User: The target is a DUF1801 domain-containing protein from an unclassified Virgibacillus.

Target sequence: MYGQKTQETDNSVIEFIENGESIERREEAYMLIDVFSEVTGYDPKMWRTGIIGFGKYNYYFPSGHEGEAPLVGFSPRKAKIGLYIEVEDIQCGELLKQLGPYTVGKYCMYINKVEDIHLDTLKAVVKRSVANLQEKHPHGD

Starting nanobody, numbered sequentially: QVQLQESGGGLVQPGGSLRLSCAASGTISNSNSMGWYRQAPGKERELVASIFSKDLSLYAESVEGRFTISRDNVKNTLYLQMNSLKPEDTAMYYCRDYYSGSWGQGTQVTVSS

Folding the sequences together gives this model.
Amino acid sequence: MYGQKTQETDNSVIEFIENGESIERREEAYMLIDVFSEVTGYDPKMWRTGIIGFGKYNYYFPSGHEGEAPLVGFSPRKAKIGLYIEVEDIQCGELLKQLGPYTVGKYCMYINKVEDIHLDTLKAVVKRSVANLQEKHPHGD
Amino acid sequence: QVQLQESGGGLVQPGGSLRLSCAASGTISNSNSMGWYRQAPGKERELVASIFSKDLSLYAESVEGRFTISRDNVKNTLYLQMNSLKPEDTAMYYCRDYYSGSWGQGTQVTVSS
Repeated sequence: MYGQKTQETDNSVIEFIENGESIERREEAYMLIDVFSEVTGYDPKMWRTGIIGFGKYNYYFPSGHEGEAPLVGFSPRKAKIGLYIEVEDIQCGELLKQLGPYTVGKYCMYINKVEDIHLDTLKAVVKRSVANLQEKHPHGD
Repeated sequence: QVQLQESGGGLVQPGGSLRLSCAASGTISNSNSMGWYRQAPGKERELVASIFSKDLSLYAESVEGRFTISRDNVKNTLYLQMNSLKPEDTAMYYCRDYYSGSWGQGTQVTVSS
């Protein structure tokens, strides 16, 4: 899912959002911070890939090198918002049908606007995804 | 929609303190994502602090350690405690509700010796 450049940073989340796109996109970013922080209990952190991430876990590349990734995150891009939610192995197909319009990209799901999706459904999907990842990667994040 | 009304601004000497309030009314969602912004004459409006549903607060670097954002969910009121005020904190202060996109009309803070 994530590339080898994925890395948590101490860069300011607020400065990233406020230097970014439109006022609408900034509002959407703060709404997503609200949702993700509430469900996960983690504070938002900037990642090198332009992802605002919550929590962290380690994984191994096929080469054997260790990588790290956020448990969940989002990227408020100009045209679309990337939602970085691991949905493999959690059987959330029925929930995803209730989320609202989204598309699947190479590394994440995309939505056009936060107002187009059901936030309670998003919370449920995120909760399942994070619980599954934490079960696979206990302690250390 | 949500209606926002700021209060608590005024004239204060450097090193002084003020507490701003933002009362929210109207069609209030269960969202608790709000923030304080400020605008000095001739400058763009800038974020001061944001608060979220958990006890998560984010601050602009220029005010961190001096300002504290807080909320009373029973009264639907957002607060900004401003300590160790400096002349550069002089601005019109606005509150914002991120879910509705609403702004208040603002309250003036003037820090002058």

Every structure and effect discussed here is predicted, and none rests on binding measurements.

The first round is S50T, in the nanobody's CDR2, where Ser50 grazes the target's Tyr30. What happens?

Model: Predicted binding is weaker. Thr50 still only grazes Tyr30, while the binder's Arg96 loses its packing against target Glu27 and its Tyr99 loses target Leu119. The added methyl may shift the fit.

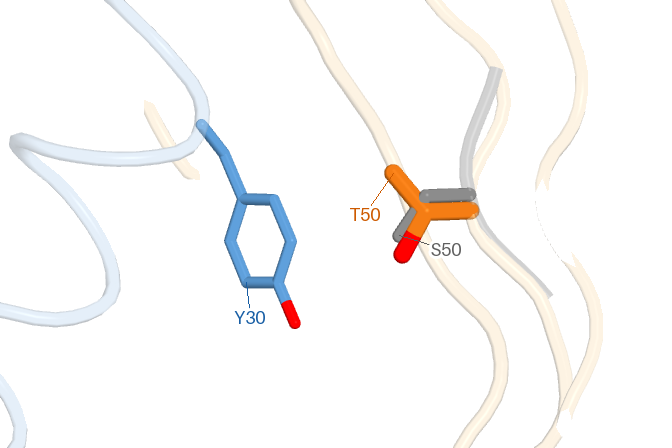
S50T beside target Tyr30, with the old side chain gray, the new one orange and target residues blue. In every panel, a dashed line is a polar contact in that particular model; the text follows the consensus of the predictions, so the two can differ.

User: Next is K54R in CDR2. Lys54 rests against the target's Ser37 and Glu38.

Model: Predicted affinity is higher, and this becomes the parent. Arg54 hydrogen-bonds to the target's Ser37 and Gly41 backbone, lies against Gly41 and forms a salt bridge with Asp43. Its broad guanidinium group probably bridges partners that lysine's single amine cannot.

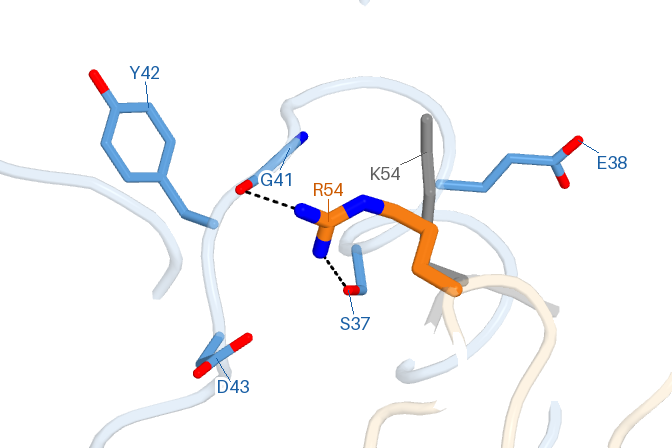
K54R with target Ser37, Glu38, Gly41, Tyr42 and Asp43.

User: What about S53Q+L56Y+L58F, all in CDR2? Ser53 hydrogen-bonds to target Asp34, Leu56 meets target Asp43 and Pro44, and Leu58 meets target Ile14.

Model: Predicted binding is much weaker, and the nanobody cannot be placed reliably. Enlarging all three side chains may crowd the loop, but none can be blamed individually.

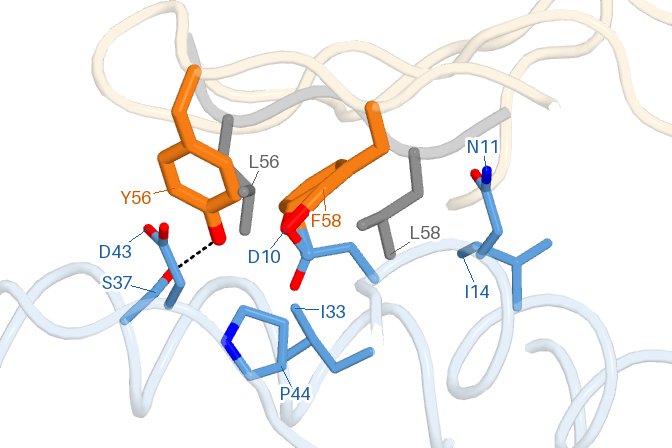
L56Y and L58F near target Ile14, Asp43 and Pro44.

User: And S50D, at the serine that skims target Tyr30?

Model: The predicted effect is strongly negative, leaving no trustworthy model of the complex. Aspartate adds bulk and negative charge against an acidic target surface, and either could hurt.

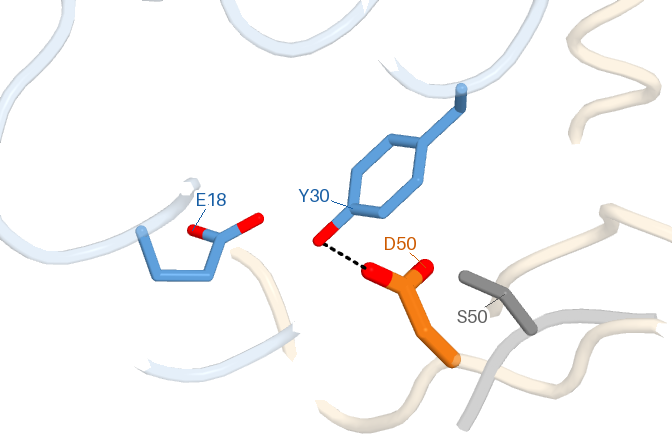
S50D near target Glu18 and Tyr30.

User: In CDR3, Tyr98 lies against target Tyr30. How does Y98E fare?

Model: Predicted affinity is far lower, and the binding position becomes uncertain. Glutamate gives up the aromatic contact and may also repel the target's nearby Glu27.

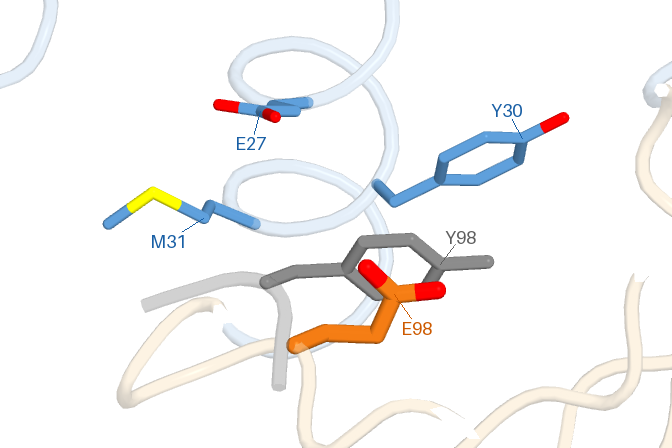
Y98E among target Glu27, Tyr30 and Met31.

User: S33A changes a CDR1 serine that presses against target Asp34.

Model: Predicted binding is stronger, so Ala33 joins Arg54 in the parent. Alanine keeps the Asp34 contact, though Arg54 loses its hydrogen bond to target Ser37 and Tyr99 loses target Leu119. These contacts don't explain the gain; perhaps a methyl is easier to bury here than a hydroxyl.

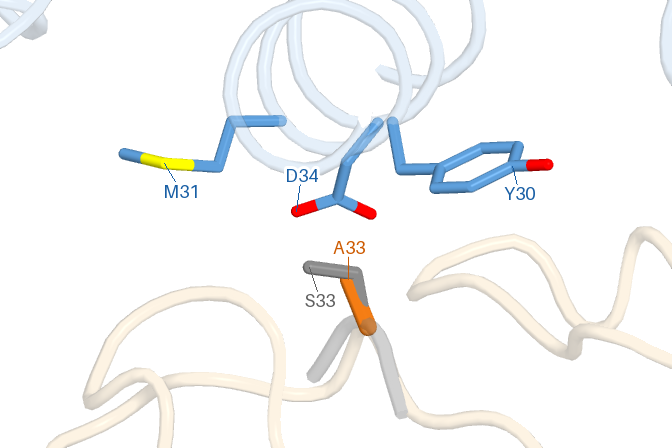
S33A with target Tyr30, Met31 and Asp34.

User: Now A33Y+S53P+Y99L. All three old residues touch target Asp34, Ser53 and Tyr99 through hydrogen bonds, and Tyr99 also meets target Met31.

Model: Predicted affinity drops sharply, with no dependable arrangement of the two proteins. Proline and leucine cannot reproduce those hydrogen bonds, and tyrosine may not fit at 33. Their separate effects are unknown.

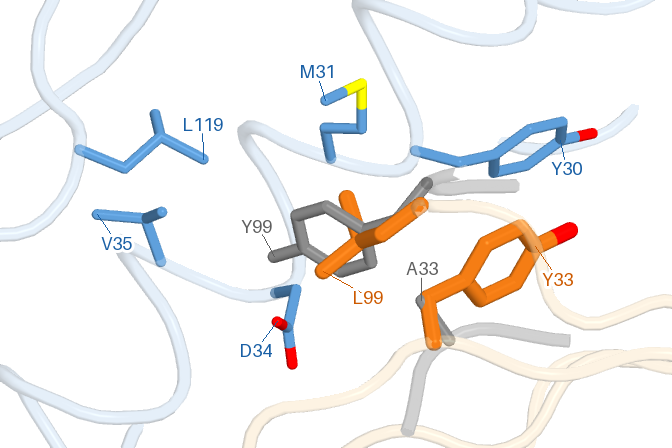
Y99L and A33Y around target Tyr30, Met31 and Asp34.

User: What does F52W do? Phe52, in CDR2, nestles against the target's Tyr30, Ile33 and Asp34.

Model: It makes predicted binding much weaker, and no convincing complex emerges. The site seems closely matched to a phenyl ring, with too little room for an indole.

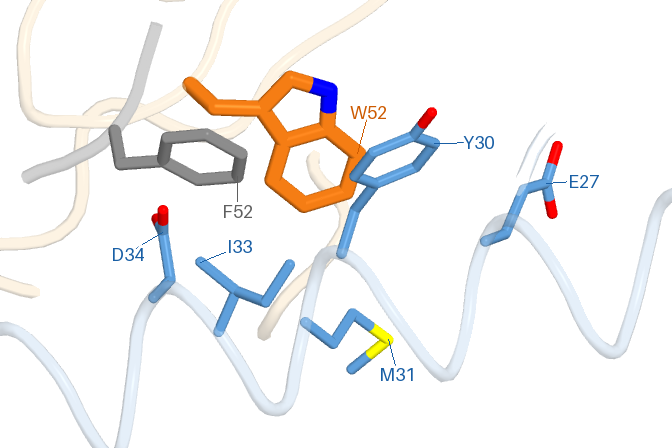
F52W beside target Tyr30, Ile33 and Asp34.

User: Consider A33S+Y98S+G101R. Ala33 contacts target Asp34, Tyr98 contacts target Tyr30, and CDR3's Gly101 brushes target Glu27.

Model: The predicted effect is negative. Ser98 and framework Tyr37 hydrogen-bond to target Glu27, and Arg101 forms a salt bridge with target Glu115, while Ser33 makes only glancing contacts. The new polar bonds apparently fail to offset losing the ring at 98 and undoing the favorable alanine.

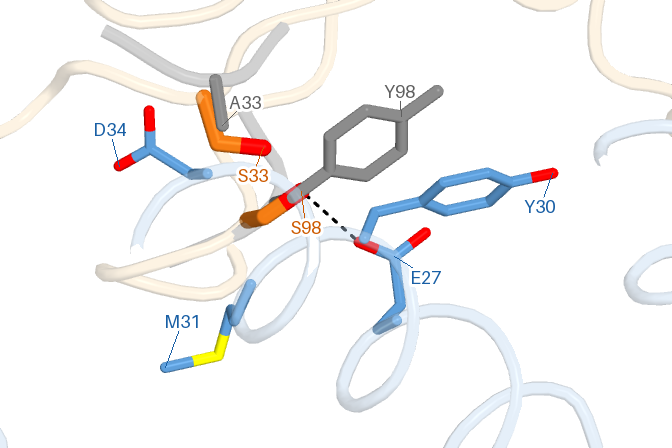
Y98S and A33S with target Glu27, Tyr30, Met31 and Asp34.

User: How about L58W? In this parent, Leu58 touches the target's Ile14 and Pro44.

Model: Predicted affinity is much lower. Trp58 keeps both contacts and adds the target's Val13, Tyr30 and Ile33. Elsewhere, Ser53 gains target Glu38, Arg54 regains target Ser37 and Leu56 loses target Asp43. The wider contacts don't account for the drop, though the bulky ring may strain the fit.

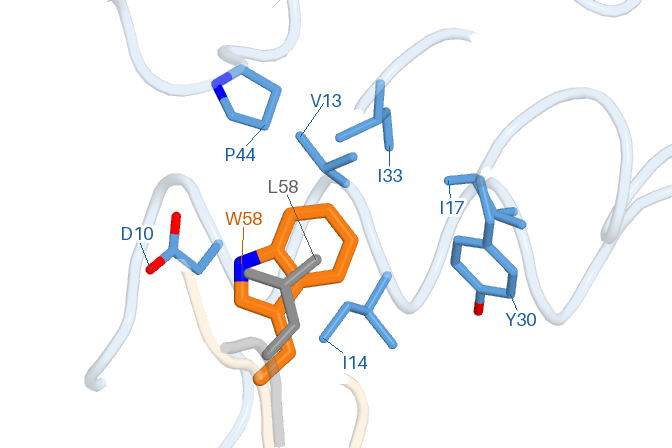
L58W among target Val13, Ile14, Tyr30, Ile33 and Pro44.

User: Then comes Y59D+Y99W+G101K. CDR2's Tyr59 skims target Ile14, Tyr99 meets target Met31 and hydrogen-bonds to target Asp34, and Gly101 skims target Glu27.

Model: Predicted binding is stronger, and all three enter the parent. Trp99 keeps Met31 and the Asp34 hydrogen bond while reaching the target's Val35, Val114 and Leu119. Asp59 and Lys101 only graze target Ile14 and Glu115, respectively. Meanwhile Ser53 gains target Glu38, Arg54 regains target Ser37, Tyr98 gains target Glu27 and Leu58 loses target Pro44. An indole filling a hydrophobic patch is a plausible contributor, but no mutation is isolated.

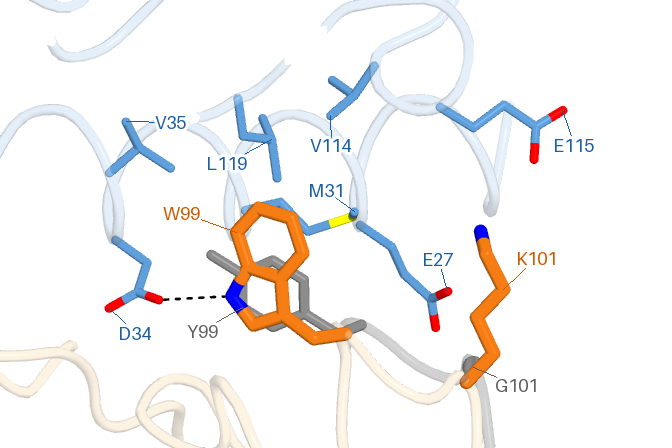
Y99W and G101K with target Met31, Asp34, Val35, Val114, Glu115 and Leu119.

User: What about L58F alone, with Leu58 now contacting just target Ile14?

Model: The predicted effect is about neutral, and the parent keeps leucine. Phe58 touches the target's Ile14 and Pro44. The site seems to accept a phenyl ring without rewarding it, whereas tryptophan is probably too large.

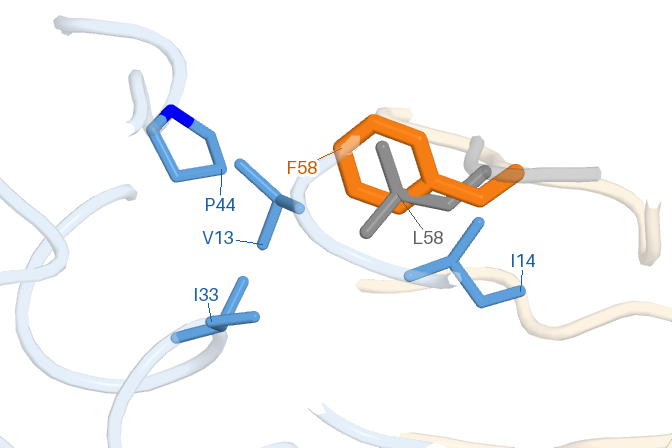
L58F near target Ile14 and Pro44.

User: F52N replaces the ring that sits against the target's Tyr30, Ile33 and Asp34.

Model: Predicted binding is far weaker. Asn52 retains only Asp34, and neighboring contacts shift, with binder Leu58 now meeting Tyr30. Taken with F52W, this suggests the site needs a hydrophobic side chain of about phenylalanine's size.

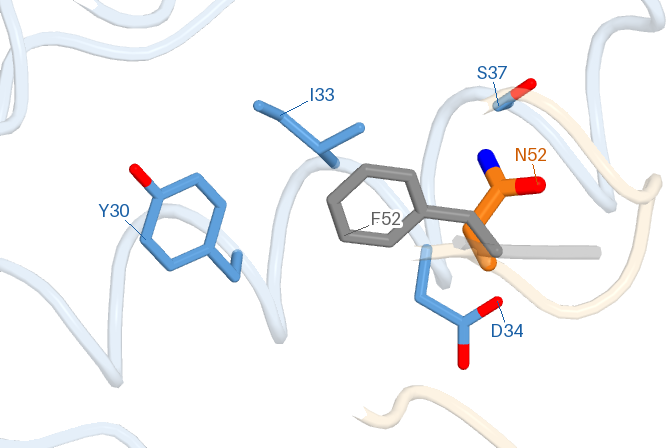
F52N with target Tyr30, Ile33, Asp34 and Ser37.

User: And A33S+S53R+W99K? Ala33 touches target Asp34, and the other two hydrogen-bond to it. Ser53 also meets target Glu38, and Trp99 covers the hydrophobic patch around target Met31.

Model: The predicted effect is severely negative, and the nanobody's placement is unreliable. Positive charge might seem suited to this acidic surface, but it probably cannot replace the snug fit and hydrophobic burial these mutations jointly give up.

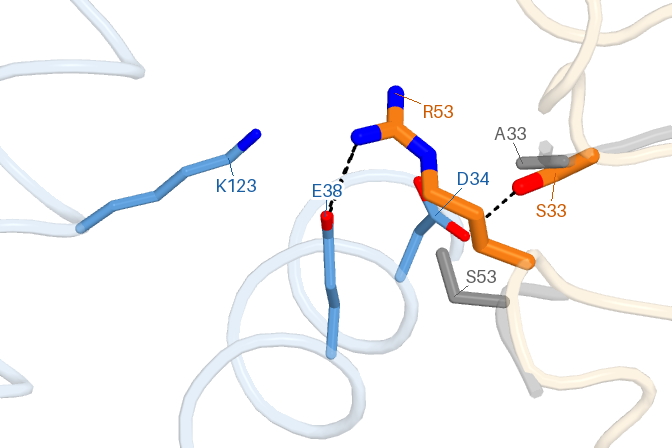
S53R and A33S near target Asp34, Glu38 and Lys123.

User: What follows from Y98N? Tyr98 now leans on the target's Glu27 and Tyr30.

Model: Lower predicted affinity. Asn98 merely brushes the target's Glu27, Tyr30 and Met31, and small gains elsewhere, such as binder Glu61 meeting target Ser12 and Glu15, do not compensate. Every replacement tried here removes the ring, which probably supplies useful packing.

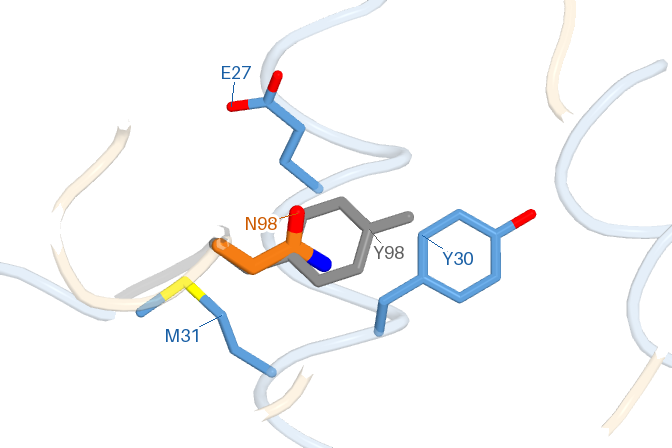
Y98N beside target Glu27, Tyr30 and Met31.

User: A33K puts lysine where alanine touches target Asp34.

Model: Predicted binding is much weaker, with no credible bound position. A salt bridge is conceivable, but there is likely no room for a long side chain, consistent with the round containing A33Y.

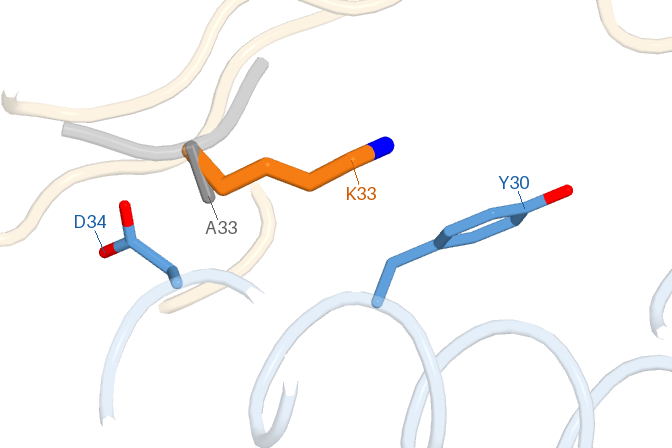
A33K near target Tyr30 and Asp34.

User: And S50K, where serine has only light contact with target Tyr30?

Model: Predicted affinity falls steeply, although Lys50 makes fuller contact with Tyr30. Threonine, aspartate and lysine are all unfavorable here, which suggests limited space more than a preference for either charge.

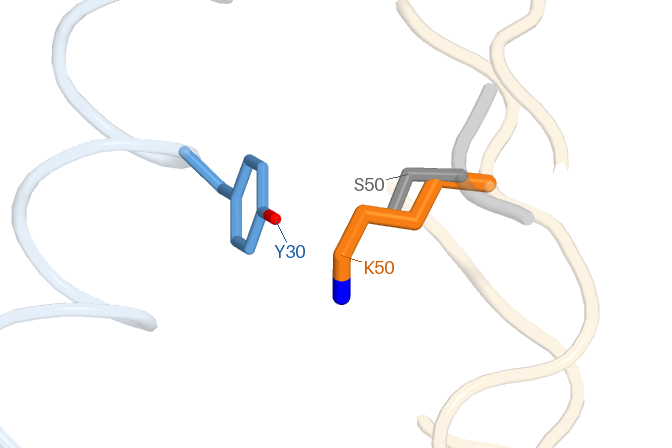
S50K beside target Tyr30.

User: Which design is best overall?

Model: The one carrying S33A+K54R+Y59D+Y99W+G101K. Its predicted binding is much stronger than the starting nanobody's, and its interface is modelled with confidence.

Final sequence: QVQLQESGGGLVQPGGSLRLSCAASGTISNSNAMGWYRQAPGKERELVASIFSRDLSLDAESVEGRFTISRDNVKNTLYLQMNSLKPEDTAMYYCRDYWSKSWGQGTQVTVSS

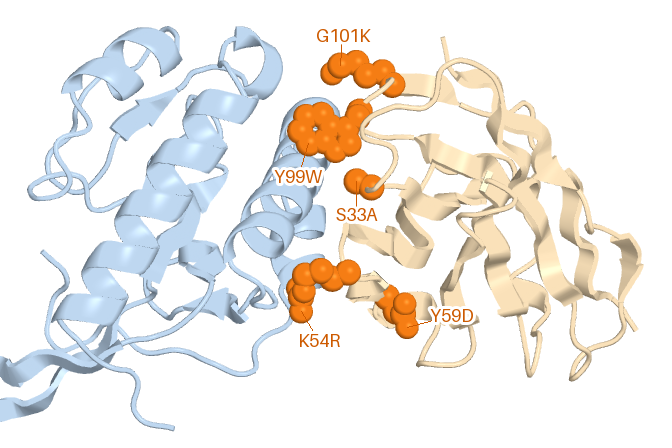
The final complex, with the target pale blue, the nanobody pale orange and the mutated side chains as orange spheres.

User: What does this target want from a binder?

Model: The predictions favor a close fit around the target helix bearing Tyr30 and Asp34. On the binder, that means phenylalanine at 52 and tyrosine at 98 against Tyr30, alanine at 33 beside Asp34, and hydrogen bonds to Asp34 from Ser53 and residue 99. Tryptophan at 99 also covers the target's Met31, Val35, Val114 and Leu119, though its benefit is seen only together with Asp59 and Lys101.

Farther out, they favor arginine at 54, reaching target Ser37, Asp43 and the intervening backbone, and leucine or phenylalanine at 58 against target Ile14. Binder Leu47, Leu56 and Arg96, the last paired with target Glu27, also contribute contacts, but are never varied alone.

The predictions argue against anything larger than serine at 33 or 50, tryptophan at 52 or 58, and trading the rings at 52 or 98 for polar side chains. Positive charge appears useful only where it has room to reach a partner.